# Substitutions at a nanobody interface with a DUF2200 domain-containing protein

The surface that this nanobody covers on its target, a DUF2200 domain-containing protein, combines helices bearing hydrophobic and charged side chains with the N-terminal segment and an extended loop. All structures and outcomes described here are computed predictions, and none has been measured in the laboratory.

Target sequence: MARPHIFKTSFASIYPHYIAKAEKKGRSQSEVDQIIQWLTGYTEEALQSVIDAEIDFETFFSEAPSLNPNRELIQGVVCGVRVETVDDPTMKEIRYLDKLIDELAKGKAMSQILRSSS

Starting nanobody: EVQLVESGGGLVQPGGSLRLSCAASGRSVDDLAMAWYRQAPGKGRELVAGILGIVTTYYADSVKGRFTISRDNAKNTLYLQMNSLRPEDTAVYYCAAARVIYDYDEGLRESAFDYWGQGTLVTVSS

Residues are numbered sequentially along each chain, not by an antibody scheme. In the starting model, the binder's CDR1 forms salt bridges from D30 and D31 to target K21 and K106, respectively. CDR2 lies across the helices and the N-terminal segment, while CDR3 pairs its backbone with the target loop at G80 and R82. Each mutant is made from the running best and compared with it.

## L52->A + E106->L

The pair L52->A + E106->L is predicted to be advantageous and becomes the running best. In CDR2, alanine gives up the leucine's contact with target V81 but keeps the backbone hydrogen bond to R95. In CDR3, E106 has no stable partner, whereas leucine lies against target R3, F7, D88 and M91. Binder I101 also gains contact with target V81. Covering a partly hydrophobic patch without bringing a negative charge near D88 plausibly helps, although the two substitutions are not tested separately.

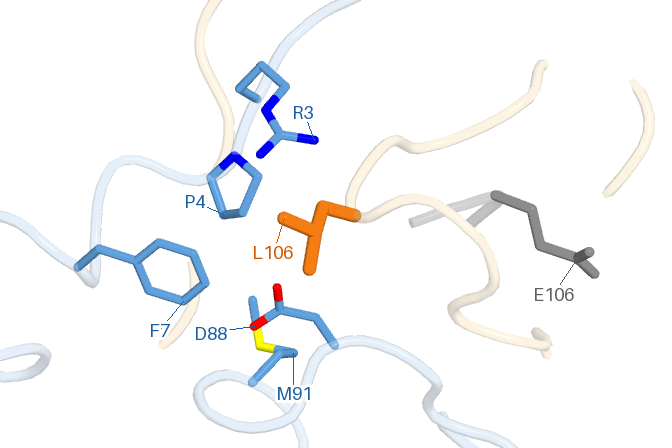
E106->L beside target R3, F7, D88 and M91, with the old binder laid onto the new pose, the old side chain gray, the new one orange and target residues blue. Throughout, dashed lines are the polar contacts of just the one model drawn; the discussion ignores those that don't recur across predictions.

## T56->I + Y102->E

With T56->I + Y102->E the modelled interface improves, and both are carried forward. In CDR2, T56 touches target I6 and hydrogen-bonds to R95, while isoleucine nestles against M91, I94 and R95, a largely nonpolar helical site that seems to suit it. In CDR3, glutamate only grazes target R82 and T85, where the tyrosine rests. The contacts point to position 56, but the credit cannot be divided.

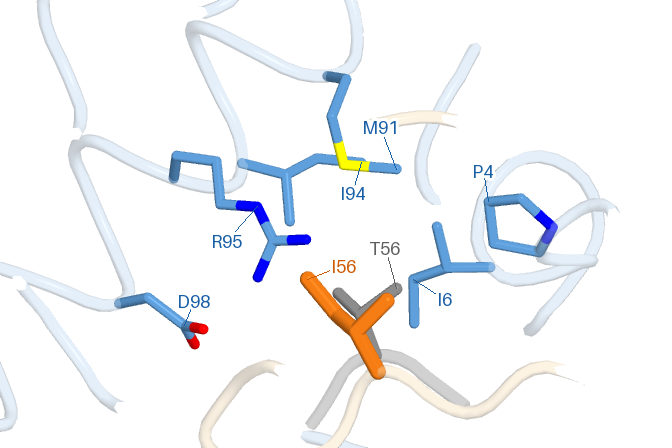
T56->I among target I6, M91, I94 and R95.

## I56->Y + E102->Y

The predicted effect of I56->Y + E102->Y is strongly negative. The mutant cannot be placed reliably on the target, so its contacts are unknown. Since earlier designs accommodate Y102, the likelier cause is a ring too large for the site of binder I56 against target M91, I94 and R95.

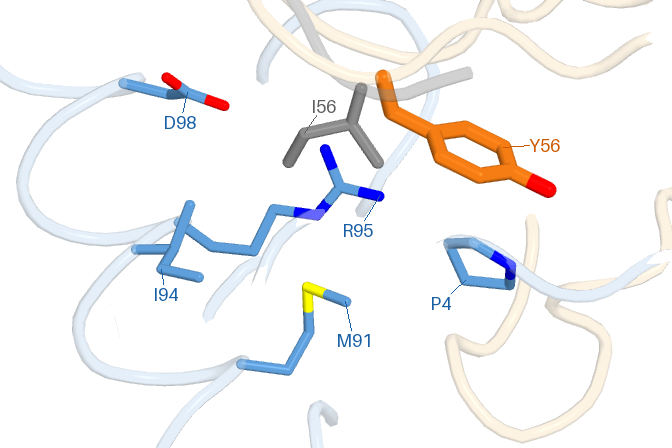
I56->Y with target M91, I94 and R95.

## A52->Y + E102->Y

Combining A52->Y + E102->Y is predicted to be damaging. Y52 reaches target V81, which alanine does not, and Y102 restores packing against target R82 and T85. However, binder Y58 loses target P4 and its hydrogen bond to R95, and binder V100 leaves target V77. The added bulk may gain local contact at the expense of the fit elsewhere.

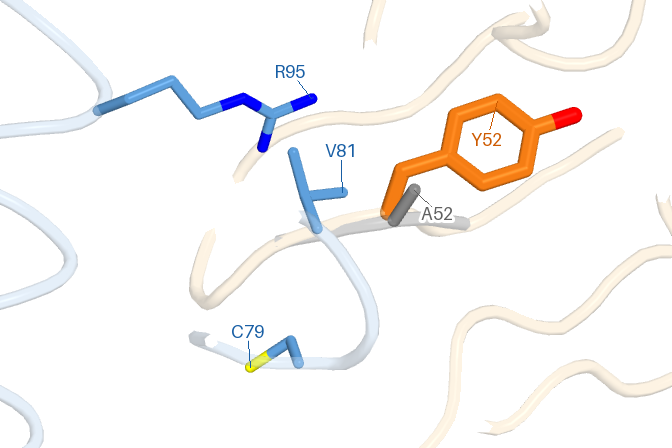
A52->Y near target C79, V81 and R95.

## G53->F

The modelled interface deteriorates with G53->F. This CDR2 glycine lightly brushes target C79, R95 and D98. Phenylalanine engages target I6, M91, I94, R95 and D98, but the pose shifts, separating binder I56 from target M91 and binder A33 from target G80. The ring appears to compete for a site that I56 already fills.

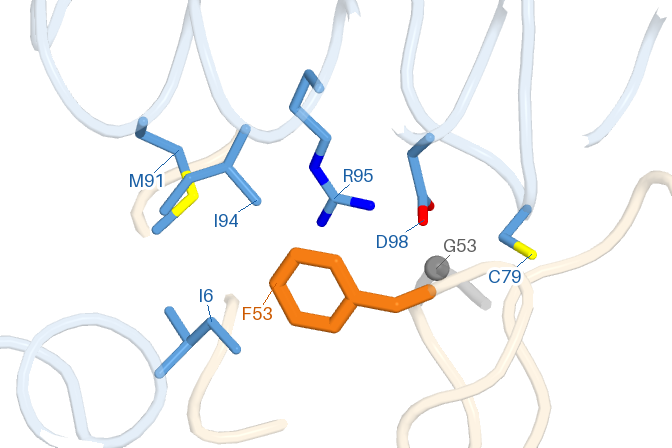
G53->F with target I6, M91, I94, R95 and D98.

## S28->T + I56->Y

S28->T + I56->Y is predicted to be severely damaging. Neither serine nor threonine at CDR1 position 28 makes lasting contact. Y56 abandons target M91, I94 and R95 for I6, and the hydrogen bonds from binder I54 to target D98 and from binder Y58 to target R95 disappear. A poorly fitting tyrosine probably disturbs its CDR2 neighbours.

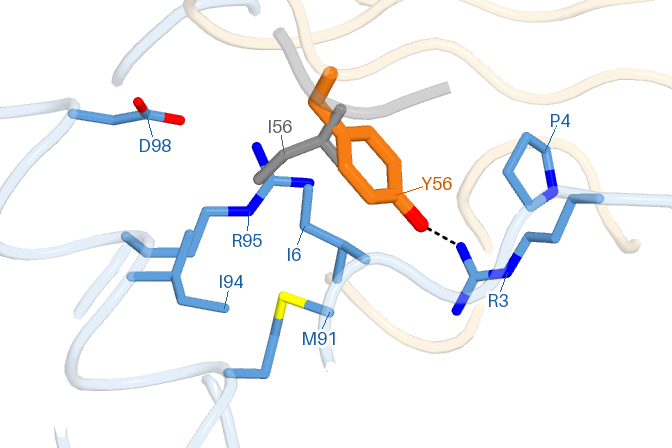
I56->Y beside target I6, M91, I94 and R95.

## I56->Y + L106->G

Under I56->Y + L106->G, the modelled interface deteriorates sharply. Y56 loses the isoleucine's helical site and scarcely reaches target I6. Where L106 covers target P4, F7, D88 and M91, glycine only skims P4 and D87. Both substitutions remove hydrophobic packing around target M91, so either could contribute.

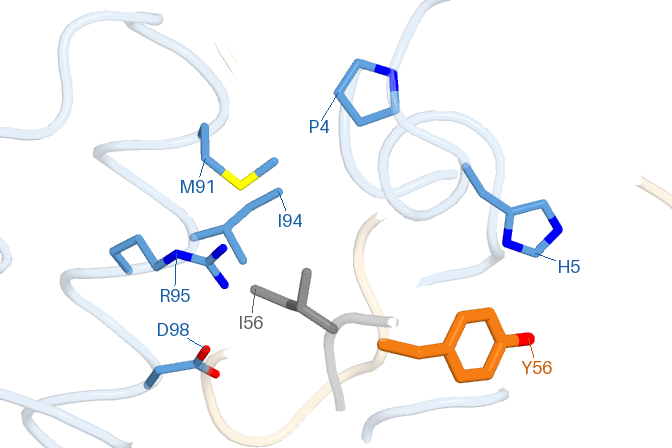
I56->Y with target P4, H5, M91, I94 and R95.

## Y58->W

Y58->W has a negative predicted effect. Both rings at this CDR2 position lie against target A2, R3 and P4, but only tyrosine hydrogen-bonds to R95. Tryptophan has no hydroxyl to accept a bond from arginine, which suggests that aromatic packing is only part of the tyrosine's contribution.

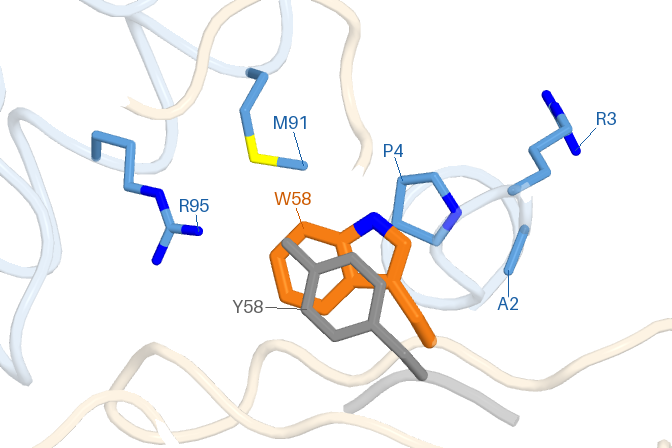
Y58->W beside target A2, R3, P4 and R95.

## D30->W + I54->Y

For D30->W + I54->Y, the predicted effect is strongly negative. In CDR1, tryptophan trades the salt bridge with target K21 for a glancing contact with C79. In CDR2, Y54 keeps target Y18 and K21 and adds C79, but loses I101 and D98, including the backbone hydrogen bond. Binder L106 also loses much of its packing, so the disturbance seems to spread into CDR3.

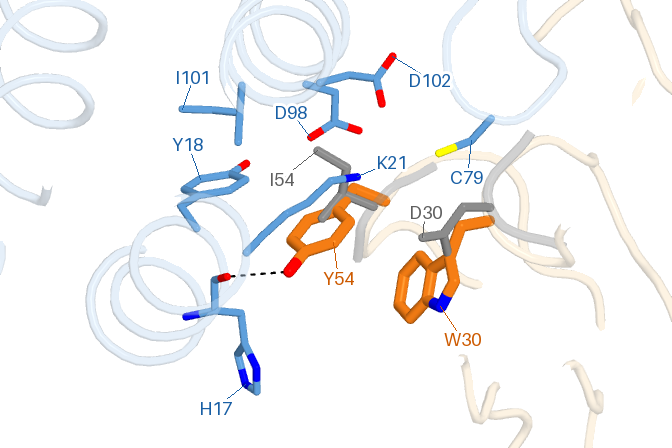
I54->Y and D30->W with target Y18, K21, C79, D98 and I101.

## I54->V + Y58->M

The modelled interface deteriorates greatly with I54->V + Y58->M. The shorter valine retains target Y18, K21 and D98 but no longer reaches I101. Methionine keeps only target P4, losing A2, R3 and the hydrogen bond to R95, while binder L106 parts from target F7. Even the conservative substitution may carry a cost, though its share is unresolved.

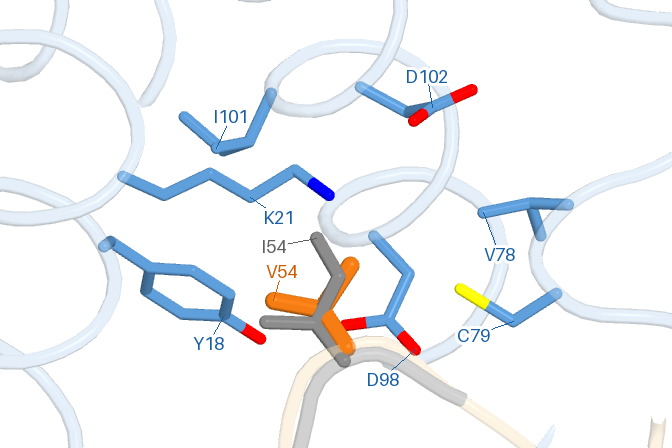
I54->V among target Y18, K21, D98 and I101.

## G53->I

On its own, G53->I is predicted to be highly damaging. No dependable pose emerges, so there are no new contacts to interpret. Together with the phenylalanine mutant, this suggests that the space beside target C79, R95 and D98 is tight, or that CDR2 needs the backbone flexibility of glycine.

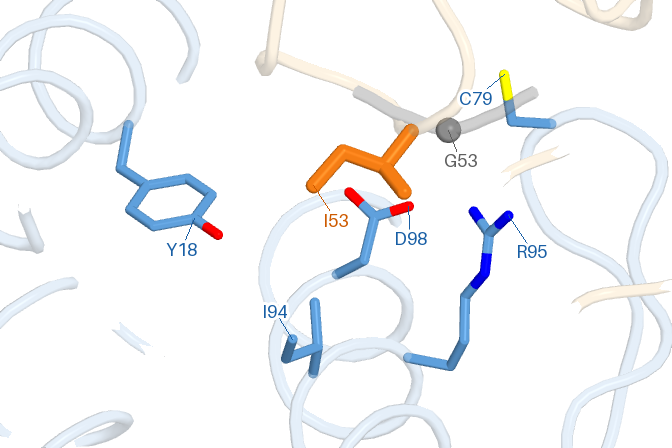
G53->I with target C79, R95 and D98.

## Y104->H

Y104->H has a positive predicted effect and joins the running best. The CDR3 tyrosine has no persistent contact at this stage. Histidine rests against target T85 and D87, hydrogen-bonding to D87 and to the backbone of T85, and binder D103 gains a backbone hydrogen bond with target D87. The smaller, polar ring apparently helps seat CDR3 along this loop.

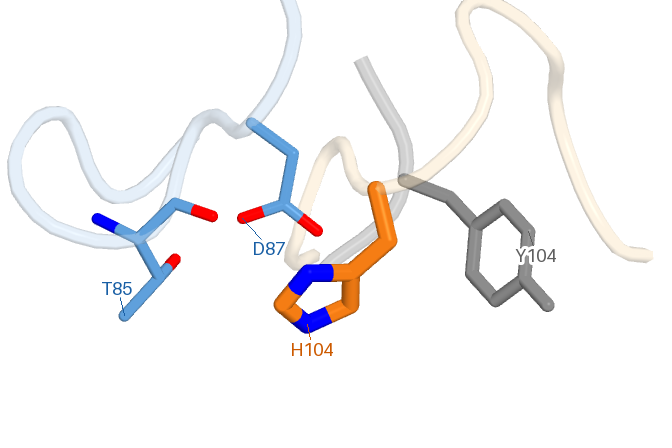
Y104->H beside target T85 and D87.

## Y58->I + A98->R

Y58->I + A98->R is predicted to be very damaging. The model gives no trustworthy placement, leaving the cause uncertain. Isoleucine cannot reproduce the tyrosine's hydrogen bond to target R95, and arginine adds bulk and charge where CDR3 residue A98 just approaches target G80.

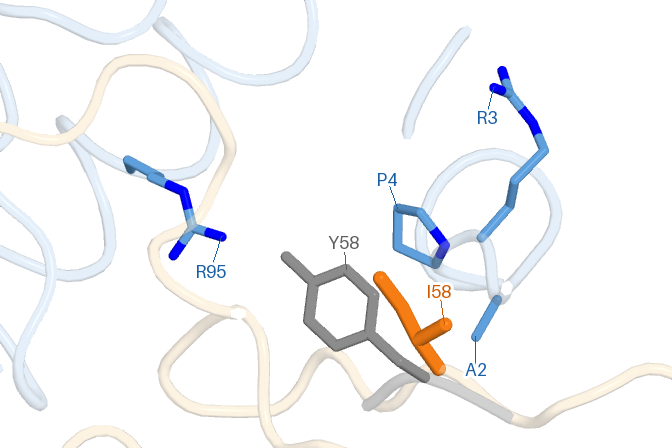
Y58->I, laid onto the earlier design's pose, with target A2, R3, P4 and R95.

## D103->W

With D103->W, the modelled interface deteriorates severely. The CDR3 aspartate forms a salt bridge with target R95 and a backbone hydrogen bond with D87. Tryptophan replaces these with packing against target V86 and M91, which seemingly cannot compensate for the lost polar interactions.

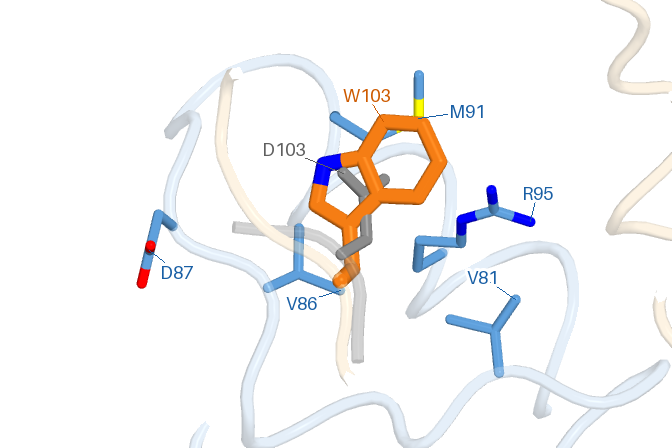
D103->W among target V86, D87, M91 and R95.

## Y59->W + L106->V

The predicted effect of Y59->W + L106->V is negative. In CDR2, W59 keeps the contact with target H5 and adds a hydrogen bond to it. V106 still covers target P4, F7 and D88 but falls short of M91, and binder Y58 loses target A2. Valine's shorter reach is a plausible cause, though it is not isolated here.

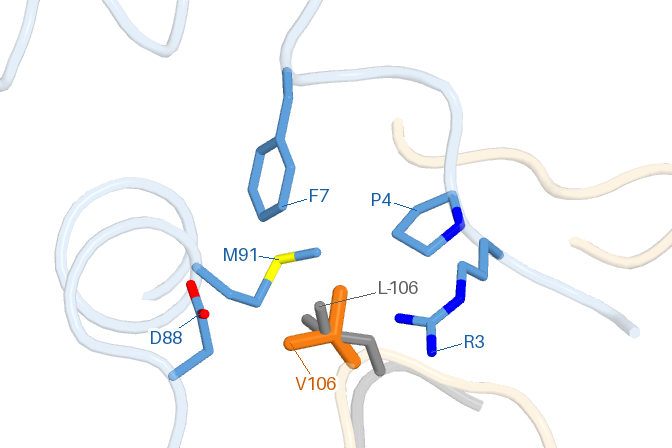
L106->V with target P4, F7, D88 and M91.

## G53->Q + D103->I

Together, G53->Q + D103->I are predicted to be severely damaging. The pose is too uncertain to assign contacts. Glutamine adds a side chain where others have fared poorly, and isoleucine removes the charge that pairs with target R95, so either might account for the result.

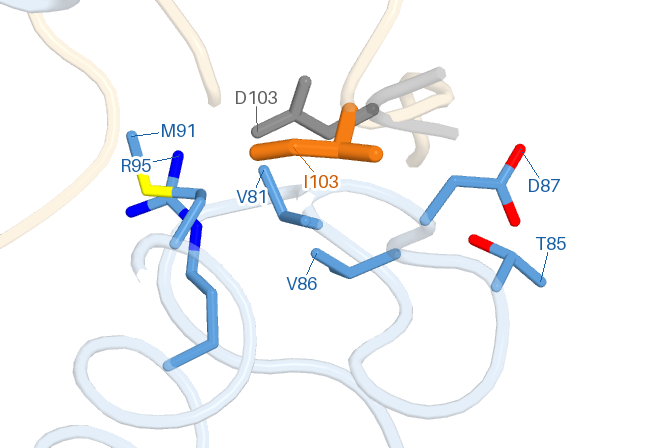
D103->I with target V86, D87, M91 and R95.

## L32->H + Y59->F

L32->H + Y59->F makes the modelled interface deteriorate. In CDR1, histidine contacts target C79 and G80 as faintly as leucine does, although binder A33 loses its packing against G80 while binder D31 gains a backbone hydrogen bond to it. F59 leaves target H5 and only brushes A2 and R3. Losing H5 may matter, but so may the CDR1 rearrangement.

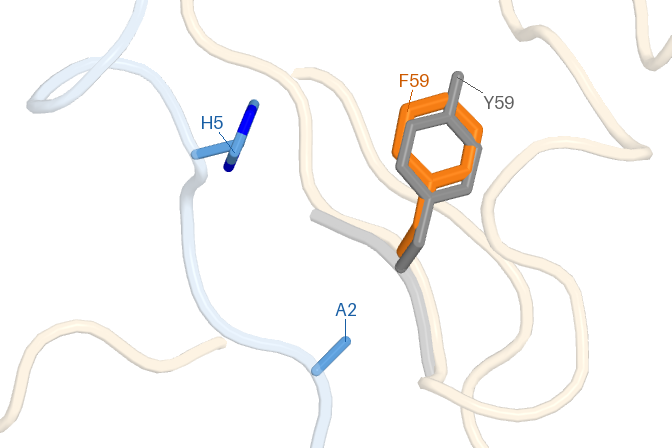
Y59->F near target A2 and H5.

## The design with L52->A + T56->I + Y102->E + Y104->H + E106->L

The best design overall carries these five substitutions. Its interface is modelled with confidence and is predicted to be far better than the starting one.

Final nanobody: EVQLVESGGGLVQPGGSLRLSCAASGRSVDDLAMAWYRQAPGKGRELVAGIAGIVITYYADSVKGRFTISRDNAKNTLYLQMNSLRPEDTAVYYCAAARVIEDHDLGLRESAFDYWGQGTLVTVSS

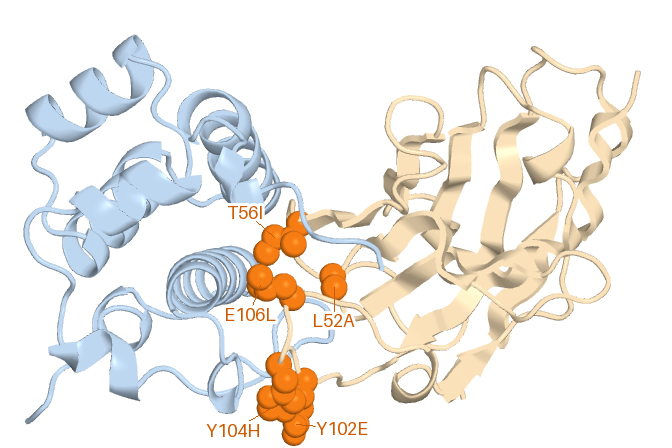
The final complex, with the target pale blue, the binder pale orange and side chains that differ from the start as orange spheres.

The predictions favor aliphatic side chains of matched length on the target's hydrophobic patches: binder I54 against target Y18 and I101, binder I56 against target M91 and I94, and binder L106 against target F7 and M91. These preferences are inferred from paired substitutions. Single substitutions support the polar contacts more directly, with binder Y58 and D103 offering target R95 a hydroxyl and a negative charge, and binder H104 hydrogen-bonding to target T85 and D87.

The models also favor glycine at binder position 53 and, less certainly, alanine at 52 and an aspartate at 30 facing target K21. They argue against tyrosine at binder positions 54 and 56, shorter side chains at 54 and 106, and any exchange of the polar contacts with target R95 for hydrophobic bulk.